Biochemist: How does a binder grip a surface where exposed aromatic rings lie among charged side chains and loop backbone? Our target is a cold-shock domain (CSD)-containing protein, possibly just one domain of it, and the binder is a nanobody, numbered sequentially along its chain.

Target: MAKGTVKWFNPTKGYGFIQPSNGGKDVFVHISAVEKAGLSTLNEGQSVEYEEVANRGKTSAENLKV

Starting nanobody: EVQLVESGGGVVQPGGSLRLSCAASGFTMSGEIMYWYRQAAGIERELIARIISVSSIAYVDSVKGRFTISRDNSENTMYLQMNSLRAEDTGLYYCAKIDWEDSDRVHFIWGQGTLVTVSS

The predicted pose of the binder on its target:
Amino acid sequence: MAKGTVKWFNPTKGYGFIQPSNGGKDVFVHISAVEKAGLSTLNEGQSVEYEEVANRGKTSAENLKV
Amino acid sequence: EVQLVESGGGVVQPGGSLRLSCAASGFTMSGEIMYWYRQAAGIERELIARIISVSSIAYVDSVKGRFTISRDNSENTMYLQMNSLRAEDTGLYYCAKIDWEDSDRVHFIWGQGTLVTVSS
């Protein structure tokens, strides 16, 4: 599990980005991962744990814990 | 090879209805966030609706209750039913999907747009 801070999330557009705590590139998060965690949105500055999952050559955050 | 083709635009009177279509090729629409945007002359494109699934749909306030987004996965086609049209709904209507990198940048893939004109 990686740790990060929500950089921004737009529930209307259905995606956002997480800034990793250990540095590096921001990680894309799809609203489906947010909904699977029982949430309707993420808030800027919110602490989150996540897994980086590669699919079709693209990395996204999955298995979110807040 | 990813393509989006909009159709169904036209001229209608205020209070009228139109149904727009967005046919996709080169990818399977059901796994994607799909968008409708519109653009009036001289303004930036604005988001109006998005769909991920039948249970995950969002609209901007200006179109809630008047527009309905839907998708037919067997036809790989998204629709926008527009009712109670107003003059301010005039513009080019685009469907879009996002593509992203391992960074904070998002790239949009757009169709060519279909023109909707609401006038008496």

Structural biologist: It has to cover the rings while satisfying the polar groups beside them. The target's strands present Tyr15, Phe17, Phe28, His30 and Lys58, and its loops carry Pro11, Thr12, Lys13 and Asp26. Every structure and outcome we discuss is computed, and none is measured.

Biochemist: What does Asp99→Phe in CDR3 do?

Structural biologist: It scores about level with the start, which remains the parent sequence. Asp99 forms a salt bridge with the target's Lys58, whereas phenylalanine only grazes that lysine, so the bridge seems to contribute little.

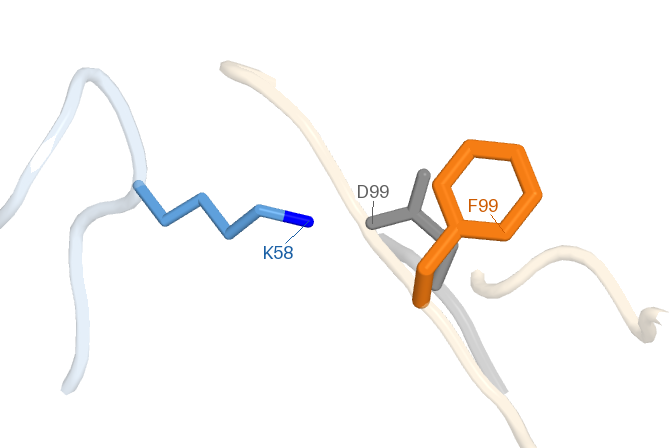
Asp99→Phe, with the old side chain gray, the new one orange and the target's Lys58 blue. The close-ups each come from a single predicted structure, whose polar contacts are dashed; only those that persist from model to model count as bonds in the text.

Biochemist: And Asp104→Ser, in the same loop?

Structural biologist: It scores above the parent sequence and takes its place. Asp104 makes a salt bridge with the target's Lys7, but also lies against the target's Phe17 and negatively charged Asp26. Neutral serine makes no lasting contact in this model. Relief from charge repulsion may outweigh the lost bridge, though CDR2 contacts also rearrange.

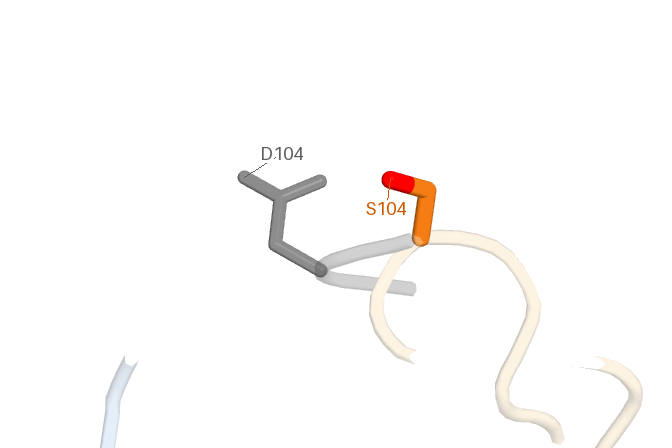
Asp104→Ser, with the two binders overlaid.

Biochemist: What about Trp100→Gln with Val106→Ala, both in CDR3?

Structural biologist: The pair scores far below the parent sequence and is dropped. Trp100 covers the target's Phe17, Phe28 and Lys58, and Val106 meets its Trp8, Tyr15 and Phe17. The variant cannot be placed reliably. Losing so much nonpolar surface is a plausible cause, but this round cannot separate the mutations.

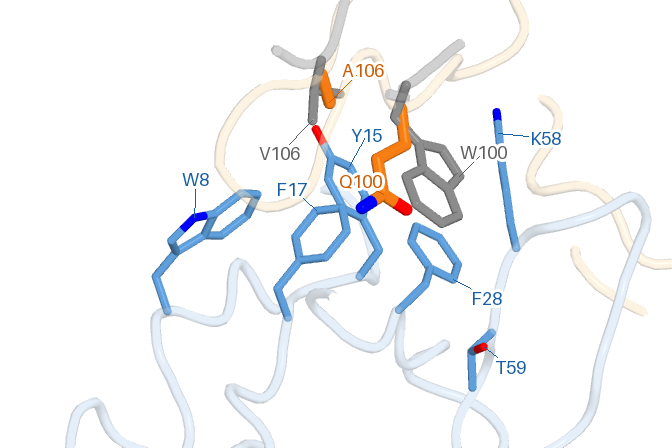
Trp100→Gln and Val106→Ala, overlaid near target Trp8, Tyr15, Phe17, Phe28 and Lys58.

Biochemist: How do Arg50→Val and Ile52→Leu fare together in CDR2?

Structural biologist: That variant is predicted to bind more weakly, so neither stays. Arg50 hydrogen-bonds to the backbone of the target's Pro11 and Thr12, while Ile52 rests on its His30 and Ser32. After mutation the nanobody shifts: Val50 meets His30, Leu52 just brushes the target's Glu62, and the binder's Tyr35 loses its hold on target Lys13. Valine's side chain cannot donate hydrogen bonds, which may contribute.

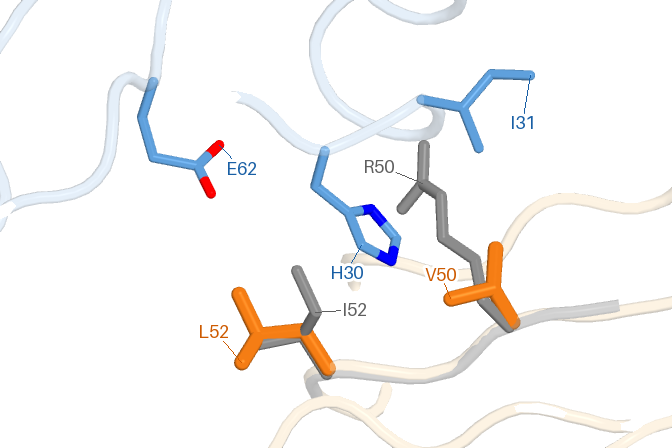
Arg50→Val and Ile52→Leu, overlaid near target His30, Ile31 and Glu62.

Biochemist: And Ile98→Leu with Trp100→Gln in CDR3?

Structural biologist: This pair is predicted to bind more tightly, and both mutations carry forward. Leu98 lies against the target's Tyr15 and Phe28, as isoleucine does. Gln100 gives up target Phe17, keeps the contacts with Phe28 and Lys58, and adds a hydrogen bond to the target's Thr59 backbone. The binder's Ser103 also gains a backbone-to-backbone hydrogen bond with Phe28. These polar links may suit the exposed strands, though neither mutation can take sole credit. Since glutamine is tolerated here, Val106→Ala becomes the likelier cause of the earlier drop.

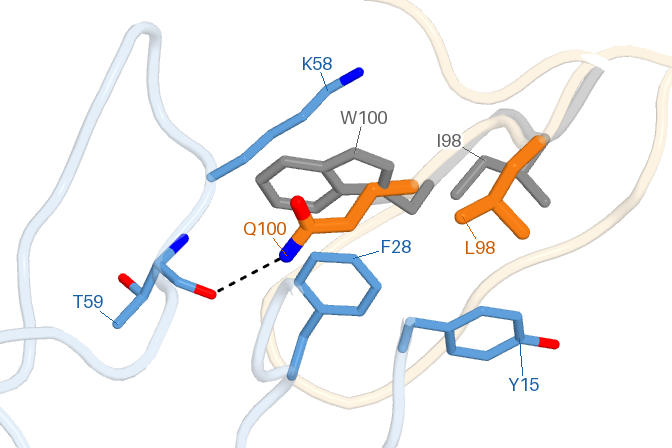
Ile98→Leu and Trp100→Gln, overlaid near target Tyr15, Phe28, Lys58 and Thr59.

Biochemist: What happens with Arg50→His?

Structural biologist: It scores far below the parent sequence, so arginine stays. No dependable binding arrangement emerges. Histidine is shorter and mostly neutral, and probably cannot reproduce arginine's hydrogen bonds to the target loop.

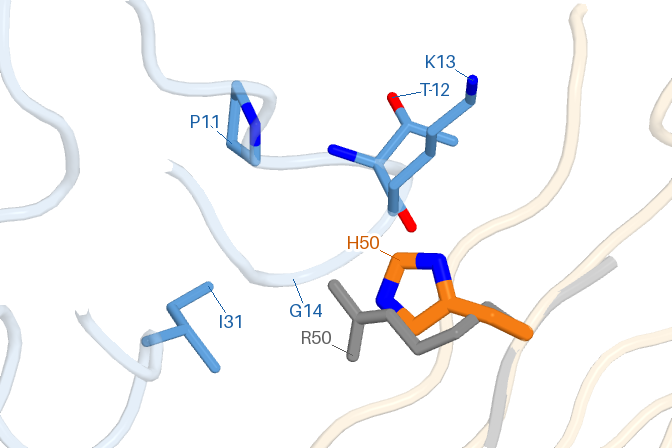
Arg50→His, overlaid beside target Pro11 through Gly14 and Ile31.

Biochemist: What about Arg105→Asp in CDR3?

Structural biologist: Predicted binding is much weaker, and the mutation is discarded. Either residue only skims the target's Phe17, and the binder's Asp99 even regains its salt bridge to Lys58. The contacts do not explain the loss.

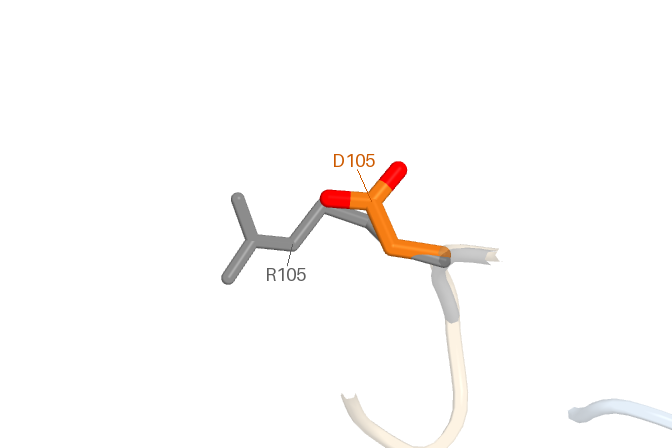
Arg105→Asp in close-up.

Biochemist: And Arg50→Ser?

Structural biologist: It scores far below the parent sequence, which stands. The model finds no convincing placement. Serine can donate a hydrogen bond, but is presumably too short to reach the backbone that arginine holds.

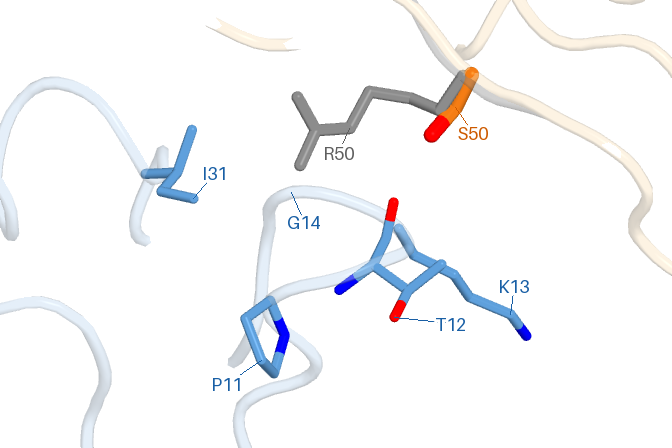
Arg50→Ser, overlaid beside target Pro11 through Gly14 and Ile31.

Biochemist: How does Ser104→Pro do in CDR3?

Structural biologist: It is predicted to bind much more weakly, so serine remains. In the current parent sequence, Ser104 rests against the target's Lys25 and Asp26, and proline does too. However, neighbouring Ser103 loses its backbone hydrogen bond to target Phe28. Proline's ring restricts backbone geometry and may bend the loop out of that pairing.

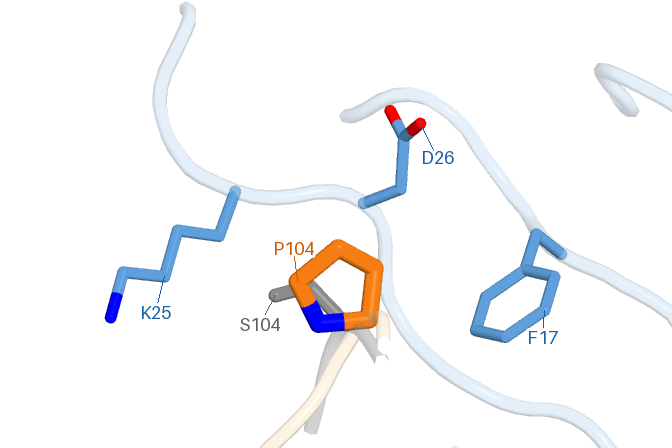
Ser104→Pro beside target Phe17, Lys25 and Asp26.

Biochemist: What does Arg50→Gln give?

Structural biologist: It scores far below the parent sequence and is set aside. The complex is too uncertain to read contacts from. Even a fairly long hydrogen-bond donor falls short, suggesting that the target loop favors arginine's reach, charge or multiple donors.

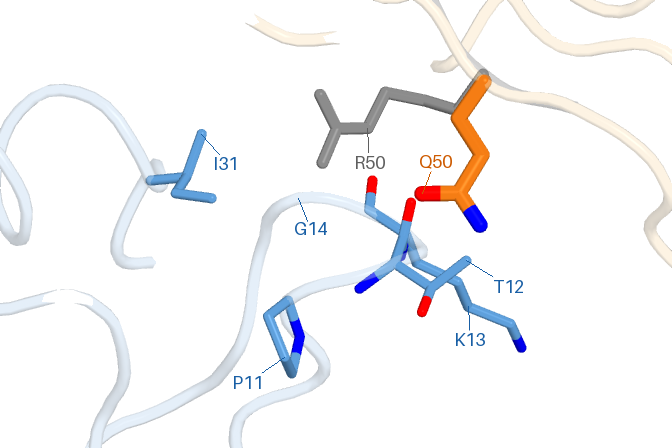
Arg50→Gln, overlaid beside target Pro11 through Gly14 and Ile31.

Biochemist: And Phe108→Trp, toward the end of CDR3?

Structural biologist: The prediction is much weaker binding, so it is not kept. Phenylalanine hardly reaches the target's Tyr15, while tryptophan settles against it, but the binder's Val106 loses contact with target Phe17. The larger ring may disturb the packing nearby.

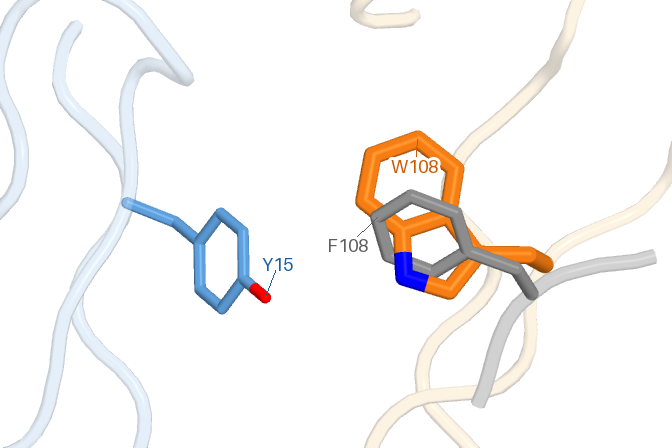
Phe108→Trp beside target Tyr15.

Biochemist: What about Leu98→Phe?

Structural biologist: It scores far below the parent sequence, and leucine stays. Both side chains meet the target's Tyr15 and Phe28, so the contacts offer no clear reason. A rigid ring may fit there less well than a branched aliphatic chain.

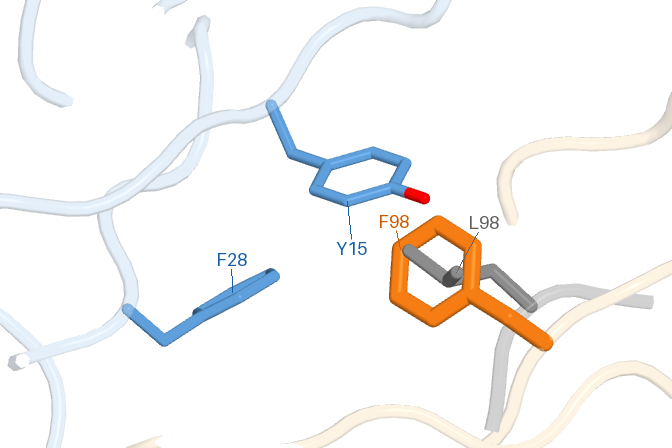
Leu98→Phe beside target Tyr15 and Phe28.

Biochemist: And Phe108→Tyr?

Structural biologist: This scores above the parent sequence and replaces it. Tyrosine still only brushes the target's Tyr15, and now its Lys13 too. No new hydrogen bond appears, so the cause is uncertain, but a hydroxyl may suit this spot at the interface rim.

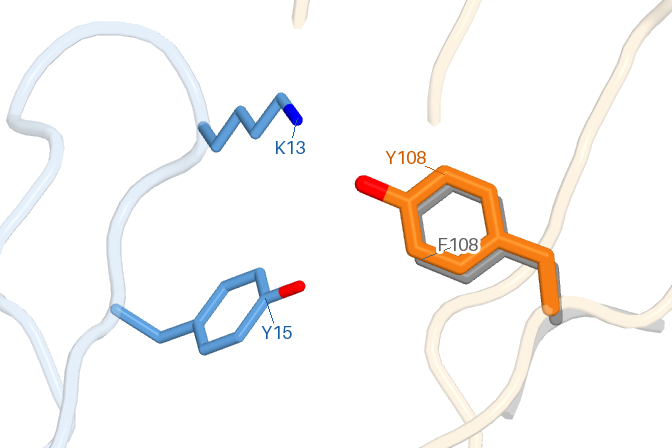
Phe108→Tyr beside target Lys13 and Tyr15.

Biochemist: How does Ile52→Gln fare in CDR2?

Structural biologist: It is predicted to bind far more weakly, so isoleucine is retained. Both residues lie against the target's His30, and the contacts alone do not account for the drop. A flexible polar amide may cover that ring less well than a compact hydrocarbon.

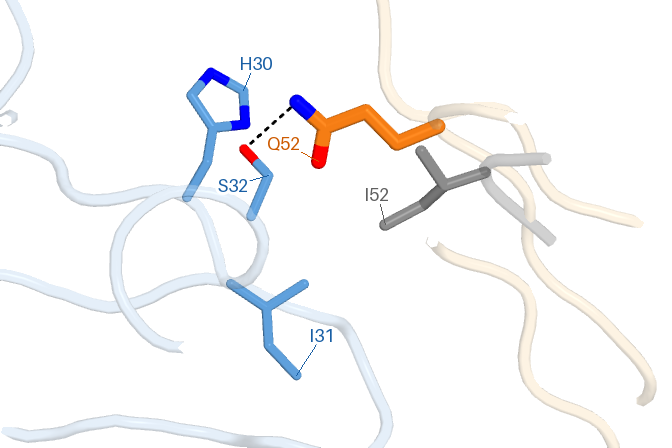
Ile52→Gln beside target His30, Ile31 and Ser32.

Biochemist: What does Tyr108→Thr do?

Structural biologist: It scores about the same, and the parent sequence keeps tyrosine. Threonine has no persistent target contact, so tyrosine's light touches seem dispensable. Both carry a hydroxyl, which fits the idea that polarity matters more here than packing.

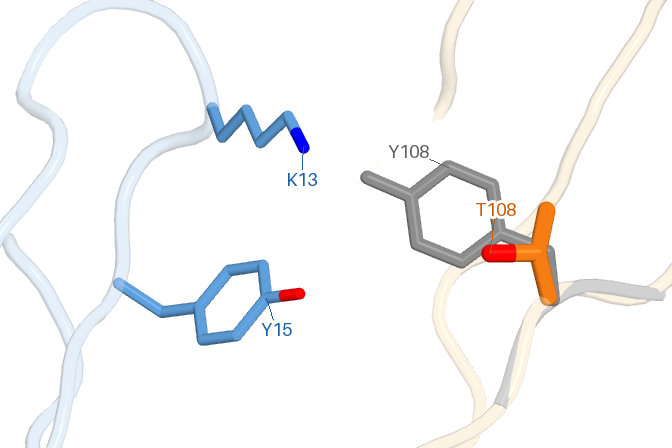
Tyr108→Thr beside target Lys13 and Tyr15.

Biochemist: And Ser103→Leu with Tyr108→Leu in CDR3?

Structural biologist: Together they score below the parent sequence, and neither is adopted. Leu103 keeps serine's contact with the target's Thr59 but loses the backbone bond to Phe28, while Leu108 makes no stable contact. Either change could be responsible.

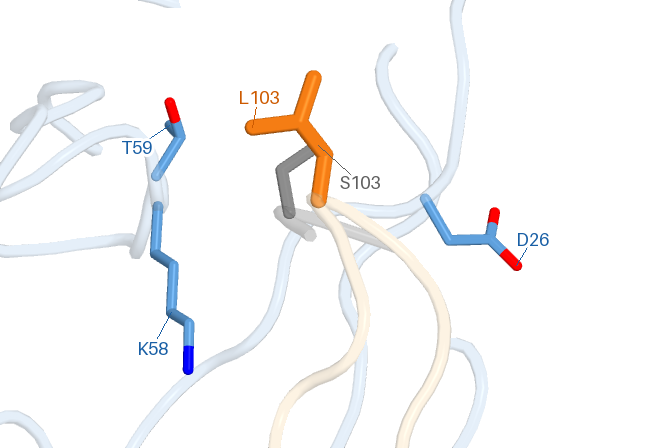
Ser103→Leu beside target Asp26, Lys58 and Thr59.

Biochemist: Which design comes out best?

Structural biologist: The one carrying Ile98→Leu, Trp100→Gln, Asp104→Ser and Phe108→Tyr. It scores far above the start, with moderate confidence in its predicted interface.

Final nanobody: EVQLVESGGGVVQPGGSLRLSCAASGFTMSGEIMYWYRQAAGIERELIARIISVSSIAYVDSVKGRFTISRDNSENTMYLQMNSLRAEDTGLYYCAKLDQEDSSRVHYIWGQGTLVTVSS

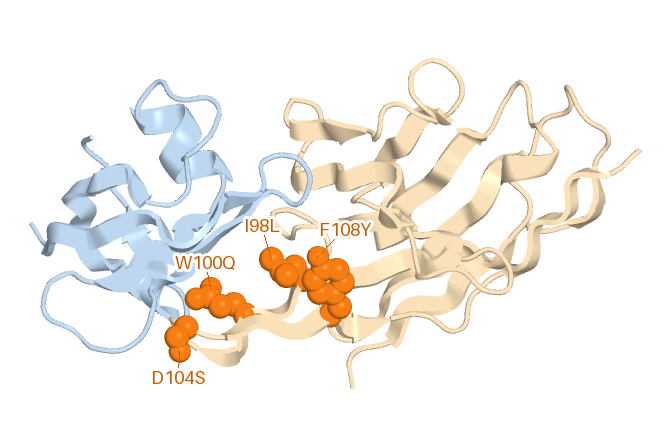
The whole complex, with the target pale blue, the binder pale orange and the mutated side chains as orange spheres.

Biochemist: So what does this target want from a binder?

Structural biologist: The predictions favor aliphatic side chains on the target's rings: the binder's Leu98 and Val106 over the Tyr15, Phe17 and Phe28 patch, and its Ile33 and Ile52 on His30. Around these they favor hydrogen bonds to target backbone, from Arg50 to Pro11 and Thr12, Tyr35 to Lys13, Gln100 to Lys58 and Thr59, and Ser103 to Phe28. Small, neutral serine suits binder position 104, and tyrosine or threonine suits 108. They disfavor replacing the binder's Arg50, and giving it aspartate at 104 or 105, proline at 104, glutamine at 52, phenylalanine at 98 or tryptophan at 108.